# Fitting a minibinder to a DUF5063 protein

A tryptophan projects from a helix of the DUF5063 domain-containing protein from Saprospiraceae, offering a broad aromatic face to a binding partner. The same site includes isoleucines, a histidine-bearing loop and several charged side chains. The binder considered here is a helical miniprotein of 63 residues.

Target sequence: MNTQFKEISAADYQLLVEAIPLIAILIAGADNEIDLKEKTWAEKIVKIRSYHNHFDLKSYYKDVDLQYAELFEKGMAELPVSAEERCSVISNKLSQLNPILRKLPMRTSSQLYTSFLAYAEQIARSSGGILRMMSVSKEETVWIGLPMIDPIFYDDFEEEE

Starting binder sequence: MTLEEFLEKATEDFNEESKEVVEELKEMFPDPRELVYQVYLLASGGGDPPNPEAKEYYEKVLQ

The predicted pose of the binder on its target:
């Protein structure tokens, strides 16, 4: 049960679920071409996260996994073909997460933010492995930090003594 | 802790399908530093892996 999300509406939760395929399209398509290797890896990462509880986010990633393929294909069909325009549209959509993340318990929103960054970075690095020339592209470098999402950090050990 | 011990500890709760993905990562990332980084991100989602010894190894390798 996802009690950590009880403070937001079903519509807000759906926007969080949609964030993952949007991040995948943002990164995999940052330089106009959709990199098949990054696309494939992005889906595998979601599936692994749906099996394992490394934060309290396993149930969230199960919901993402259920919708991921459909939402990714919908984004590919409906988002602009131009990478510049597409990334701008995705950035505006992801910025809508900021008020939602502020409604969640700080621990939960920090976990989501951290997992979004890790996801973006893993996708970007998948095409730059040792079997190819190593580099994150310049276009991917702009977006892997998810600049449209306000940073959220939480330290369980920050409680007063 | 060795690299192989790290891989075992960081992914100890993975099911068989997920462990097959880790084996693919070894081929994709022959550089041990990058492999450690990728496995850590995969196991933790960007946070802490479930095994504290794996976390300690990761932090030392990536300093």
């Amino acid at each position: 049960m996802n009690t950590q999300f009880k403070e937001i509406s079903a519509a807000d939760y759906q926007l969080l679920v949609e964030a993952i395929p949007l991040i995948a399209i943002l990164i995999a398509g940052a330089d106009n071409e959709i990199d098949l290797k990054e696309k494939t890896w992005a889906e595998k990462i979601v599936k692994i996260r749906s099996y394992h509880n490394h934060f309290d986010l396993k149930s969230y990633y199960k919901d993402v996994d259920l919708q991921y393929a459909e939402l990714f294909e919908k984004g590919m069909a409906e988002l602009p073909v131009s990478a510049e325009e597409r990334c701008s549209v995705i950035s505006n959509k992801l910025s809508q997460l900021n008020p939602i993340l502020r409604k969640l318990p700080m621990r939960t929103s920090s976990q989501l933010y951290t997992s979004f960054l890790a996801y973006a970075e893993q996708i970007a690095r998948s095409s730059g492995g040792i079997l190819r020339m190593m580099s994150v592209s310049k276009e991917e470098t702009v977006w892997i930090g998810l600049p449209m999402i306000d940073p959220i950090f939480y330290d369980d050990f920050e409680e007063e003594e | 802790m060795t690299l192989e011990e790290f891989l075992e500890k960081a992914t100890e709760d993975f099911n068989e399908e997920s462990k097959e993905v880790v084996e693919e990562l070894k081929e994709m990332f022959p550089d041990p530093r990058e492999l450690v980084y990728q496995v850590y991100l995969l196991a933790s989602g960007g946070g802490d892996p479930p095994n504290p010894e794996a976390k300690e190894y990761y932090e030392k390798v990536l300093q």

All structures and outcomes below come from computation, and none has been measured in the laboratory. Each variant is compared with the parent sequence, meaning the best design up to that point.

In the starting model, binder helix 2 lies across target W41 and I48, and the loop before it meets target H52. Binder helix 3 reaches target I48, E121, Q122 and R125.

## Helix 3 and the charged patch

With Y37R installed, the design is predicted to be a superior binder. Binder Y37, in helix 3, hydrogen-bonds to target E121 and rests against both E121 and R125. Arginine forms a salt bridge with E121 and still lies along R125, despite their like charges. The new charge pair plausibly outweighs that repulsion, and Y37R enters the parent sequence.

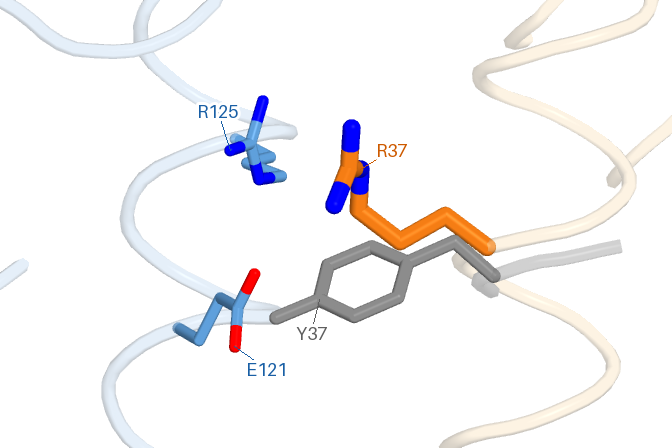
Y37R beside target E121 and R125, with the old side chain in gray, the new one in orange and target residues in blue. In every panel, a dashed line is a polar contact in that particular model; the description keeps to bonds found in a majority of the models.

Against the target, the L41H variant is expected to perform worse than the parent sequence. Binder L41, a turn farther along helix 3, touches target E121 and Q122. Histidine keeps only Q122, and binder E34 stops packing against target R125. A rigid, polar ring probably fits these side-chain stems less well, and leucine stays.

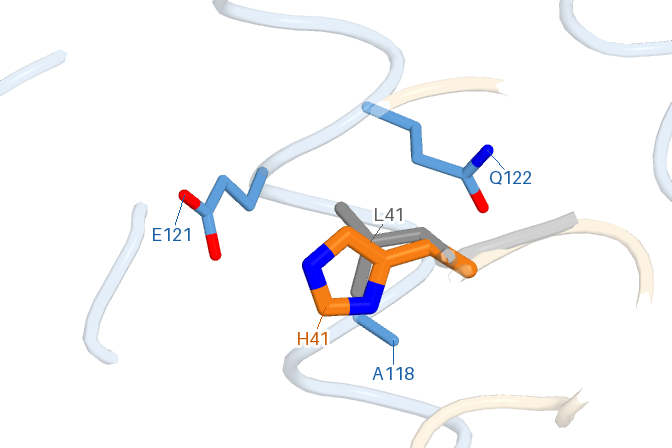
L41H with target A118, E121 and Q122.

## The binder's loops and their flanking helices

With F14G, predicted binding comes out far weaker than for the parent sequence. Binder F14, in the loop before helix 2, covers target I48 and H52, whereas the glycine variant cannot be placed reliably. Removing the ring likely sacrifices hydrophobic burial and loosens the loop as well.

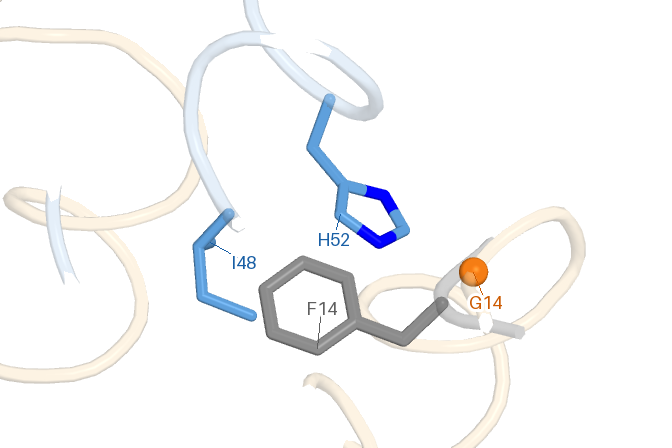
F14G with target I48 and H52.

The variant D13L/E24K/E34R/Q38R is classed by prediction as strongly affinity-reducing. In the parent sequence, binder E24 and E34 form salt bridges with target K44 and R125, respectively, while binder Q38, in helix 3, hydrogen-bonds with target Q122. Binder loop residue D13 only grazes the target. No dependable pose emerges for the variant. Placing positive charges opposite positive charges is a reasonable suspect, although no single edit can be blamed.

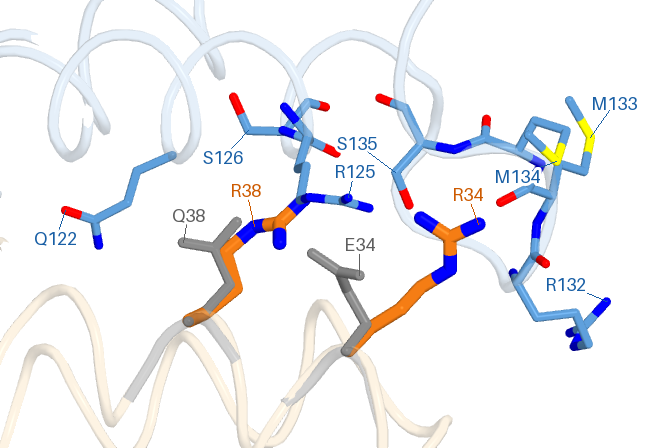
Q38R and E34R, laid onto the earlier design's pose, near target Q122, R125, S126 and R132 to S135.

The computed outcome of D13Q/S18N/G45Y/G46L for engagement of the target is a large loss. Binder S18, in helix 2, hydrogen-bonds to target H52, and the two glycines after helix 3 skim target F55, T114 and A118. The variant has no convincing bound arrangement. Bulky residues may crowd this close approach or distort the loop, but their effect cannot be separated from that of the other edits.

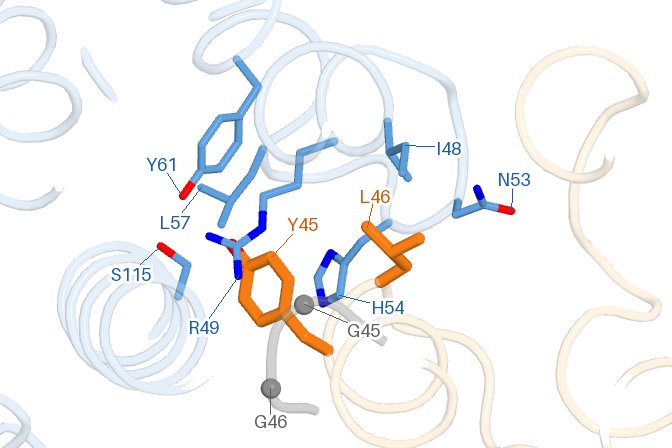
G45Y and G46L amid target residues including I48, R49, H54 and S115.

L25W/F29H/L41K/A43N is likely a setback for predicted binding. Before the edits, binder L25 in helix 2 rests on target W41, and F29 in the following loop meets target S126. In binder helix 3, L41 touches target E121 and Q122, and the A43 backbone hydrogen-bonds to target H54. The variant's placement is too uncertain to show which change does the harm, and the parent sequence still carries only Y37R.

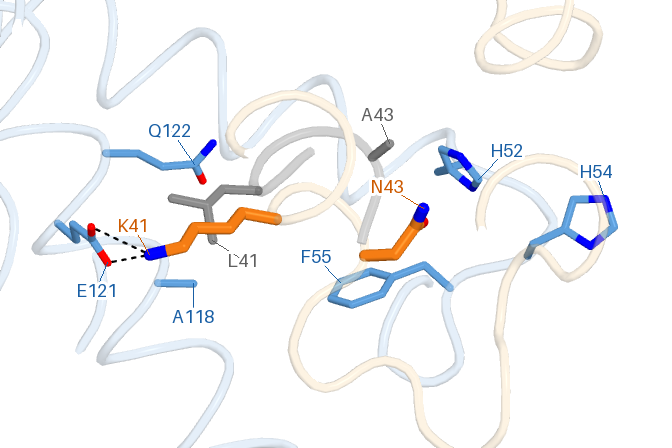
L41K and A43N with target H52, H54, F55, A118, E121 and Q122.

With D48E installed, the design is modelled as an equivalent binder. Aspartate and glutamate alike only brush target H54 from the loop after helix 3, so the added length seems to find no partner. Binder F29 loses contact with target S126 at no evident cost. The edit is not kept.

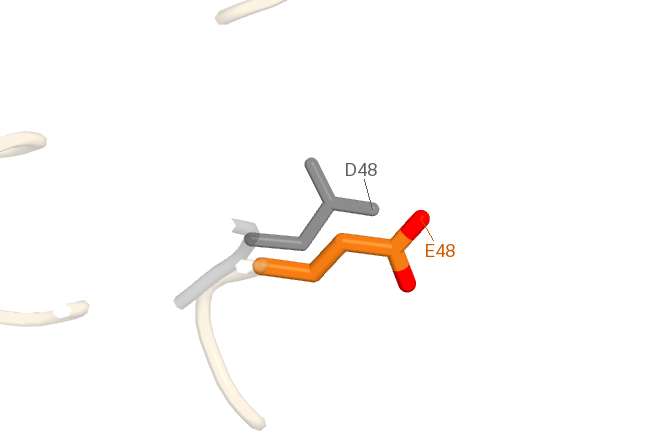
D48E, with no target residue close enough to be drawn.

## The hydrophobic centre and the histidine loop

Against the target, the L42Y variant is predicted to perform far worse than the parent sequence. Binder L42, in helix 3, nestles among target W41, I45 and I48, and the tyrosine variant yields no trustworthy pose. This nonpolar hollow probably lacks both room for the ring and a partner for its hydroxyl.

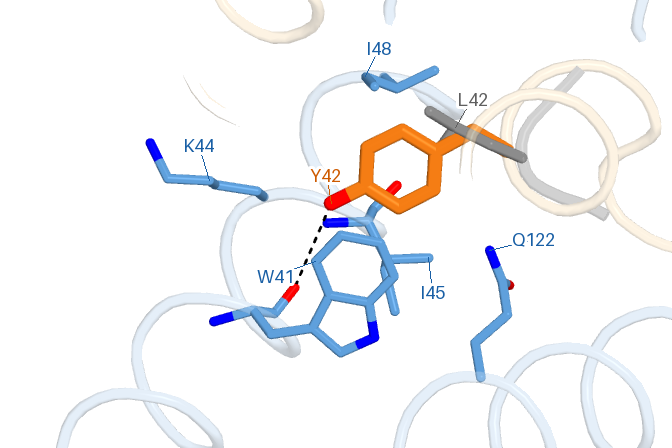
L42Y among target W41, K44, I45, I48 and Q122.

With S18E, computed binding comes out weaker than for the parent sequence. The small hydroxyl of binder S18 hydrogen-bonds to target H52, while glutamate leaves the binder's position in doubt. A longer, charged side chain may be unable to reproduce so close a contact.

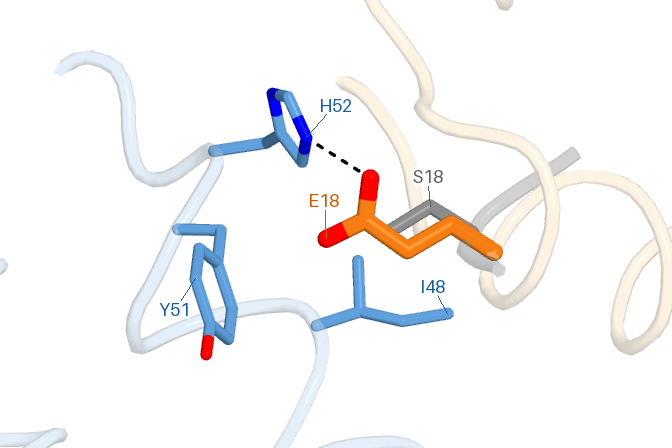
S18E beside target I48, Y51 and H52.

The variant L25K/E34L/Q38F/G45S falls in the predicted affinity-reducing class. It puts a charge where leucine meets target W41, removes the side chains that pair with target R125 and Q122, and enlarges a loop glycine near target R49 and F55. Any of these could matter, and without a reliable pose the cause remains open.

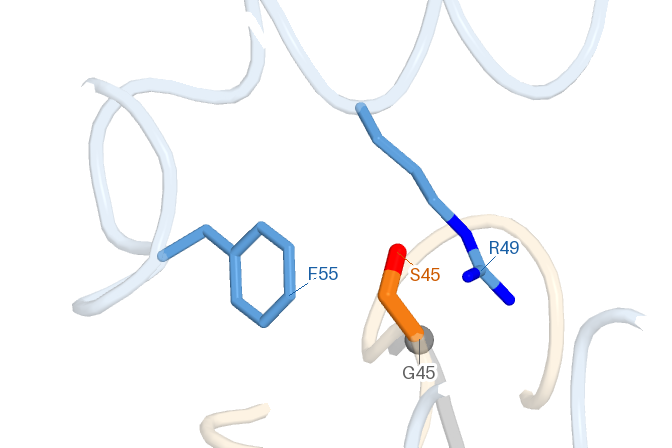
G45S near target R49 and F55.

For engagement of the target, the modelled outcome of E17V is a loss. Binder E17, early in helix 2, lies against target Y51 and hydrogen-bonds to it, whereas valine merely grazes target H52. The binder shifts, and its F14, N15 and S18 lose contacts with H52. New contacts, including a hydrogen bond from the binder's E16 backbone to that histidine, apparently fail to compensate.

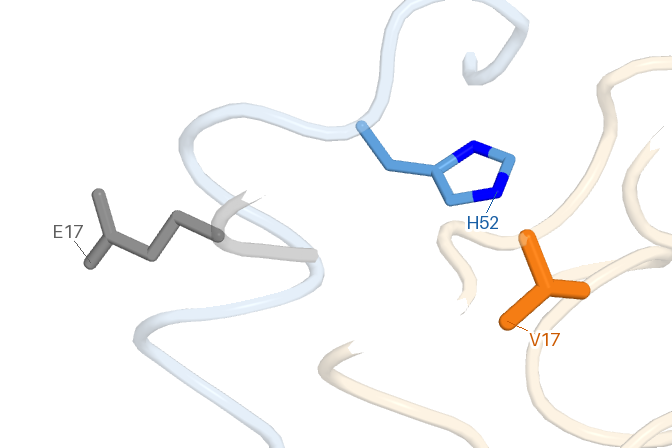
E17V near target H52, with the old binder laid onto the new pose.

A43I is likely a setback in modelled binding. Binder A43, late in helix 3, hydrogen-bonds through its backbone to target H54. Isoleucine leans on target H52 instead, and the pose moves, breaking the hydrogen bonds from binder E17 and S18 to target Y51 and H52. Binder E34 also approaches the like-charged target E121. The extra bulk seems to push the interface out of register, so alanine stays.

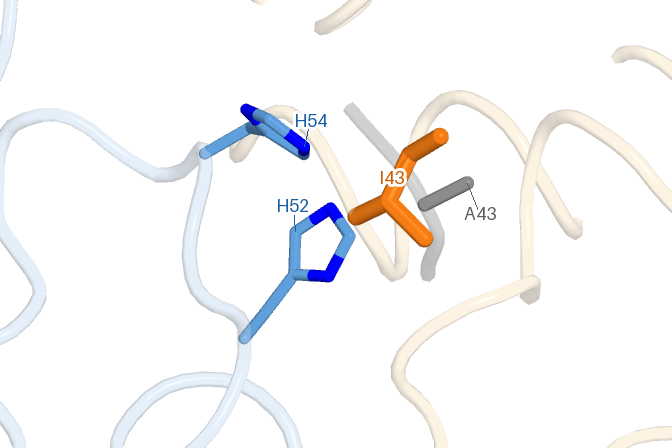
A43I with target H52 and H54.

## The rim of the interface

With F29L installed, the design is expected to be an equivalent binder. The loop phenylalanine touches target S126, while leucine finds no lasting contact, and binder M28 slips off target W41. These contacts appear dispensable in this setting, but the edit brings no gain and is not kept.

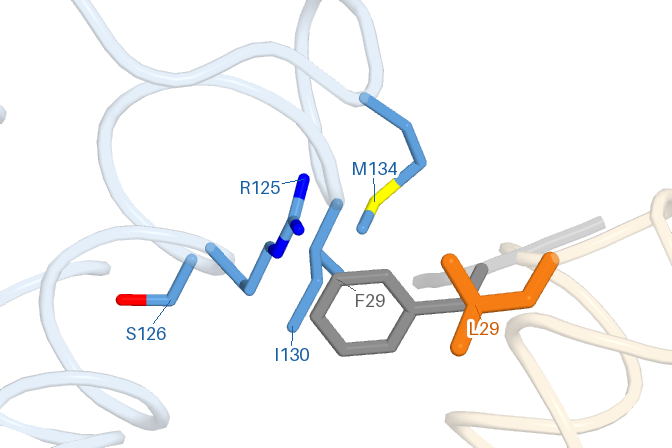
F29L near target R125, S126, I130 and M134.

The E34I variant performs on par with the parent sequence in the prediction. This helix 3 position trades its salt bridge with target R125 for nonpolar contact with target M133. Binder M28 and F29 lose some packing, while the charge of binder R37 no longer sits close to target R125. Gains and losses may cancel, and glutamate is retained.

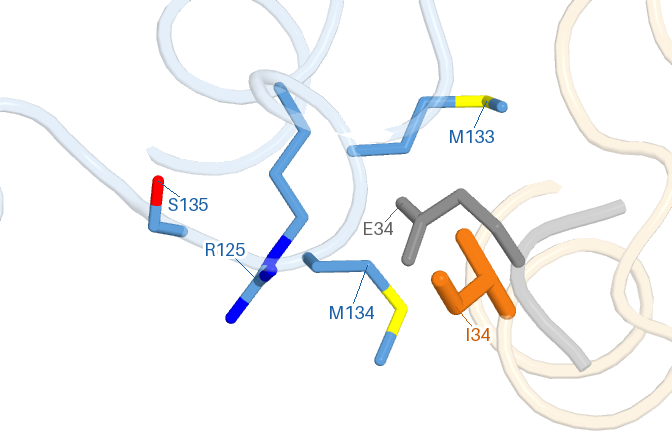
E34I with target R125, M133, M134 and S135.

With L41F, predicted binding comes out weaker than for the parent sequence. Leucine fits against target E121 and Q122, but the phenylalanine variant has no well-defined pose. Taken with L41H, this suggests that ring shape is a problem here, whatever the polarity.

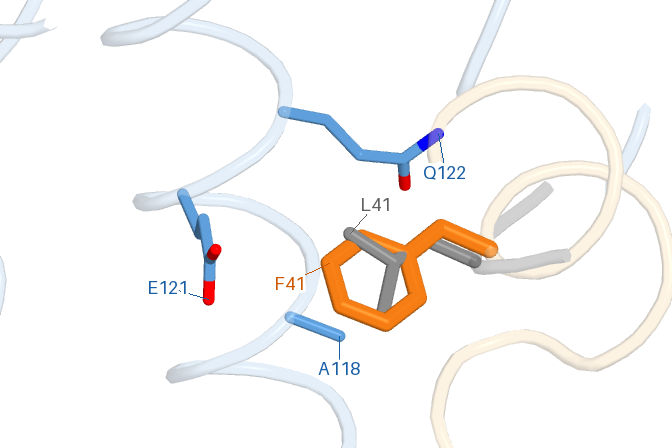
L41F with target A118, E121 and Q122.

The N15L variant is computed to be affinity-reducing. Binder N15, in the loop before helix 2, rests on target H52 and hydrogen-bonds to it through the backbone. Leucine settles on target Y51 instead, and binder E17 and S18 lose their hydrogen bonds to the target. The new hydrophobic contact apparently costs a more useful polar network, and the edit is dropped.

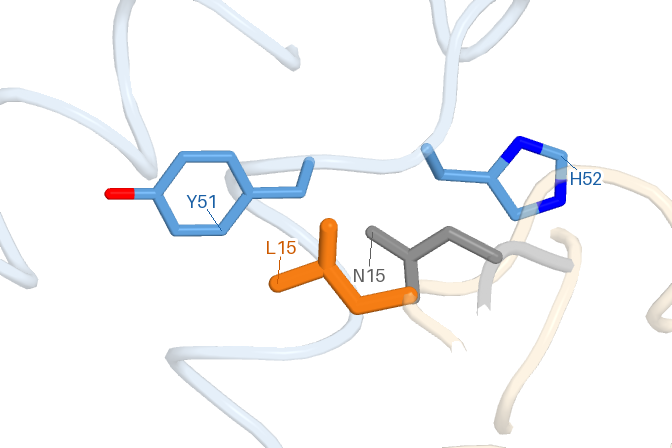
N15L beside target Y51 and H52.

## The tryptophan face and its surroundings

The predicted outcome of L25A for engagement of the target is a large improvement. Both leucine and alanine touch target W41 from helix 2. With alanine, however, binder F29 and Q38 also pack against the tryptophan, and Q38 gains a hydrogen bond to it, while binder L41 leaves target E121. The larger leucine may have been holding its neighbours away from the ring. L25A joins Y37R in the parent sequence.

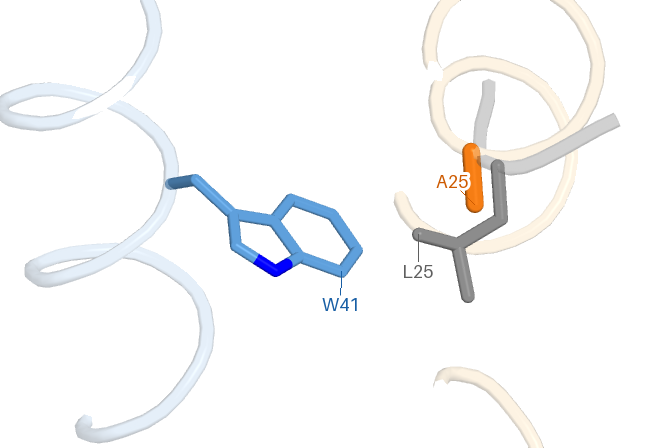
L25A against target W41.

R37F/P49F/A54V/L62M is likely an improvement in computed binding. Binder F37 gives up arginine's salt bridge but spreads across target E121, Q122 and R125. Binder F49, in the loop after helix 3, reaches target H54, where proline makes no steady contact. Binder positions 54 and 62, in helix 4, have no persistent target contact before or after. Elsewhere, binder L41 gains target A118, binder E34 loses its packing against target R125, and binder R33 brings a like charge near that arginine. The new rings offer a plausible explanation, but no variant isolates them, and all four edits are carried forward.

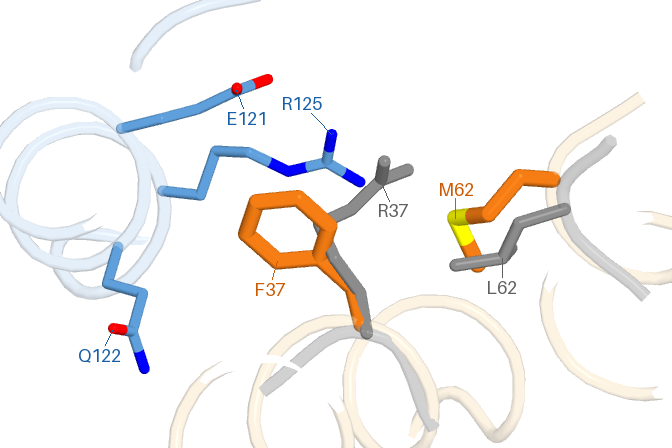
R37F and L62M, with target E121, Q122 and R125.

## The interface as a whole

The best design carries L25A/Y37F/P49F/A54V/L62M relative to the start. It has a confidently modelled interface and is predicted to bind far better than the starting design.

Final binder sequence: MTLEEFLEKATEDFNEESKEVVEEAKEMFPDPRELVFQVYLLASGGGDFPNPEVKEYYEKVMQ

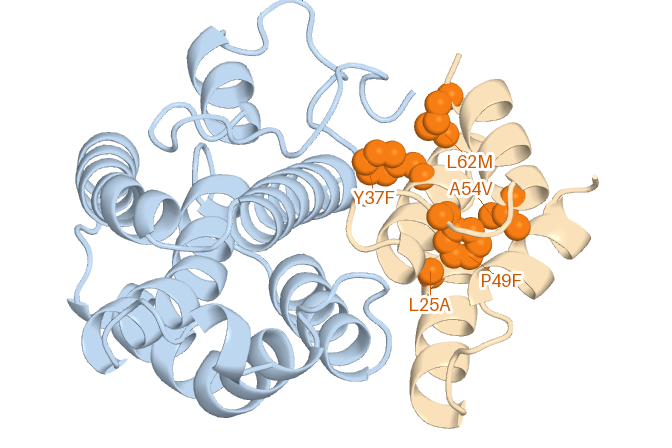
The final complex, with the target in pale blue, the binder in pale orange and side chains that differ from the start as orange spheres.

The predictions favor a closely fitted nonpolar centre over target W41, I45 and I48. The binder supplies it with an aromatic F14, aliphatic V21 and L42, and a small residue at position 25, which seems to admit F29 and Q38 to the tryptophan. Beside this centre, they favor polar N15, E17 and S18 for hydrogen bonds to target Y51 and H52, and a small A43 whose backbone meets target H54.

Along the target helix bearing Q122, the favored binder has leucine at 41, a hydrogen-bonding glutamine at 38, and a side chain at 37 that covers target E121 and R125, whether arginine or, with its companion edits, phenylalanine. Binder E24 and E34 complement target K44 and R125, although isoleucine serves about as well at 34.

The predictions disfavor removing the ring at binder position 14, adding rings at 41 or 42, and enlarging 43. They also weigh against glutamate at 18 and hydrophobic replacements at 15 or 17. Less certainly, because these edits appear only in groups, they discourage bulk at binder glycines 45 and 46 and charge reversals at 24 and 34.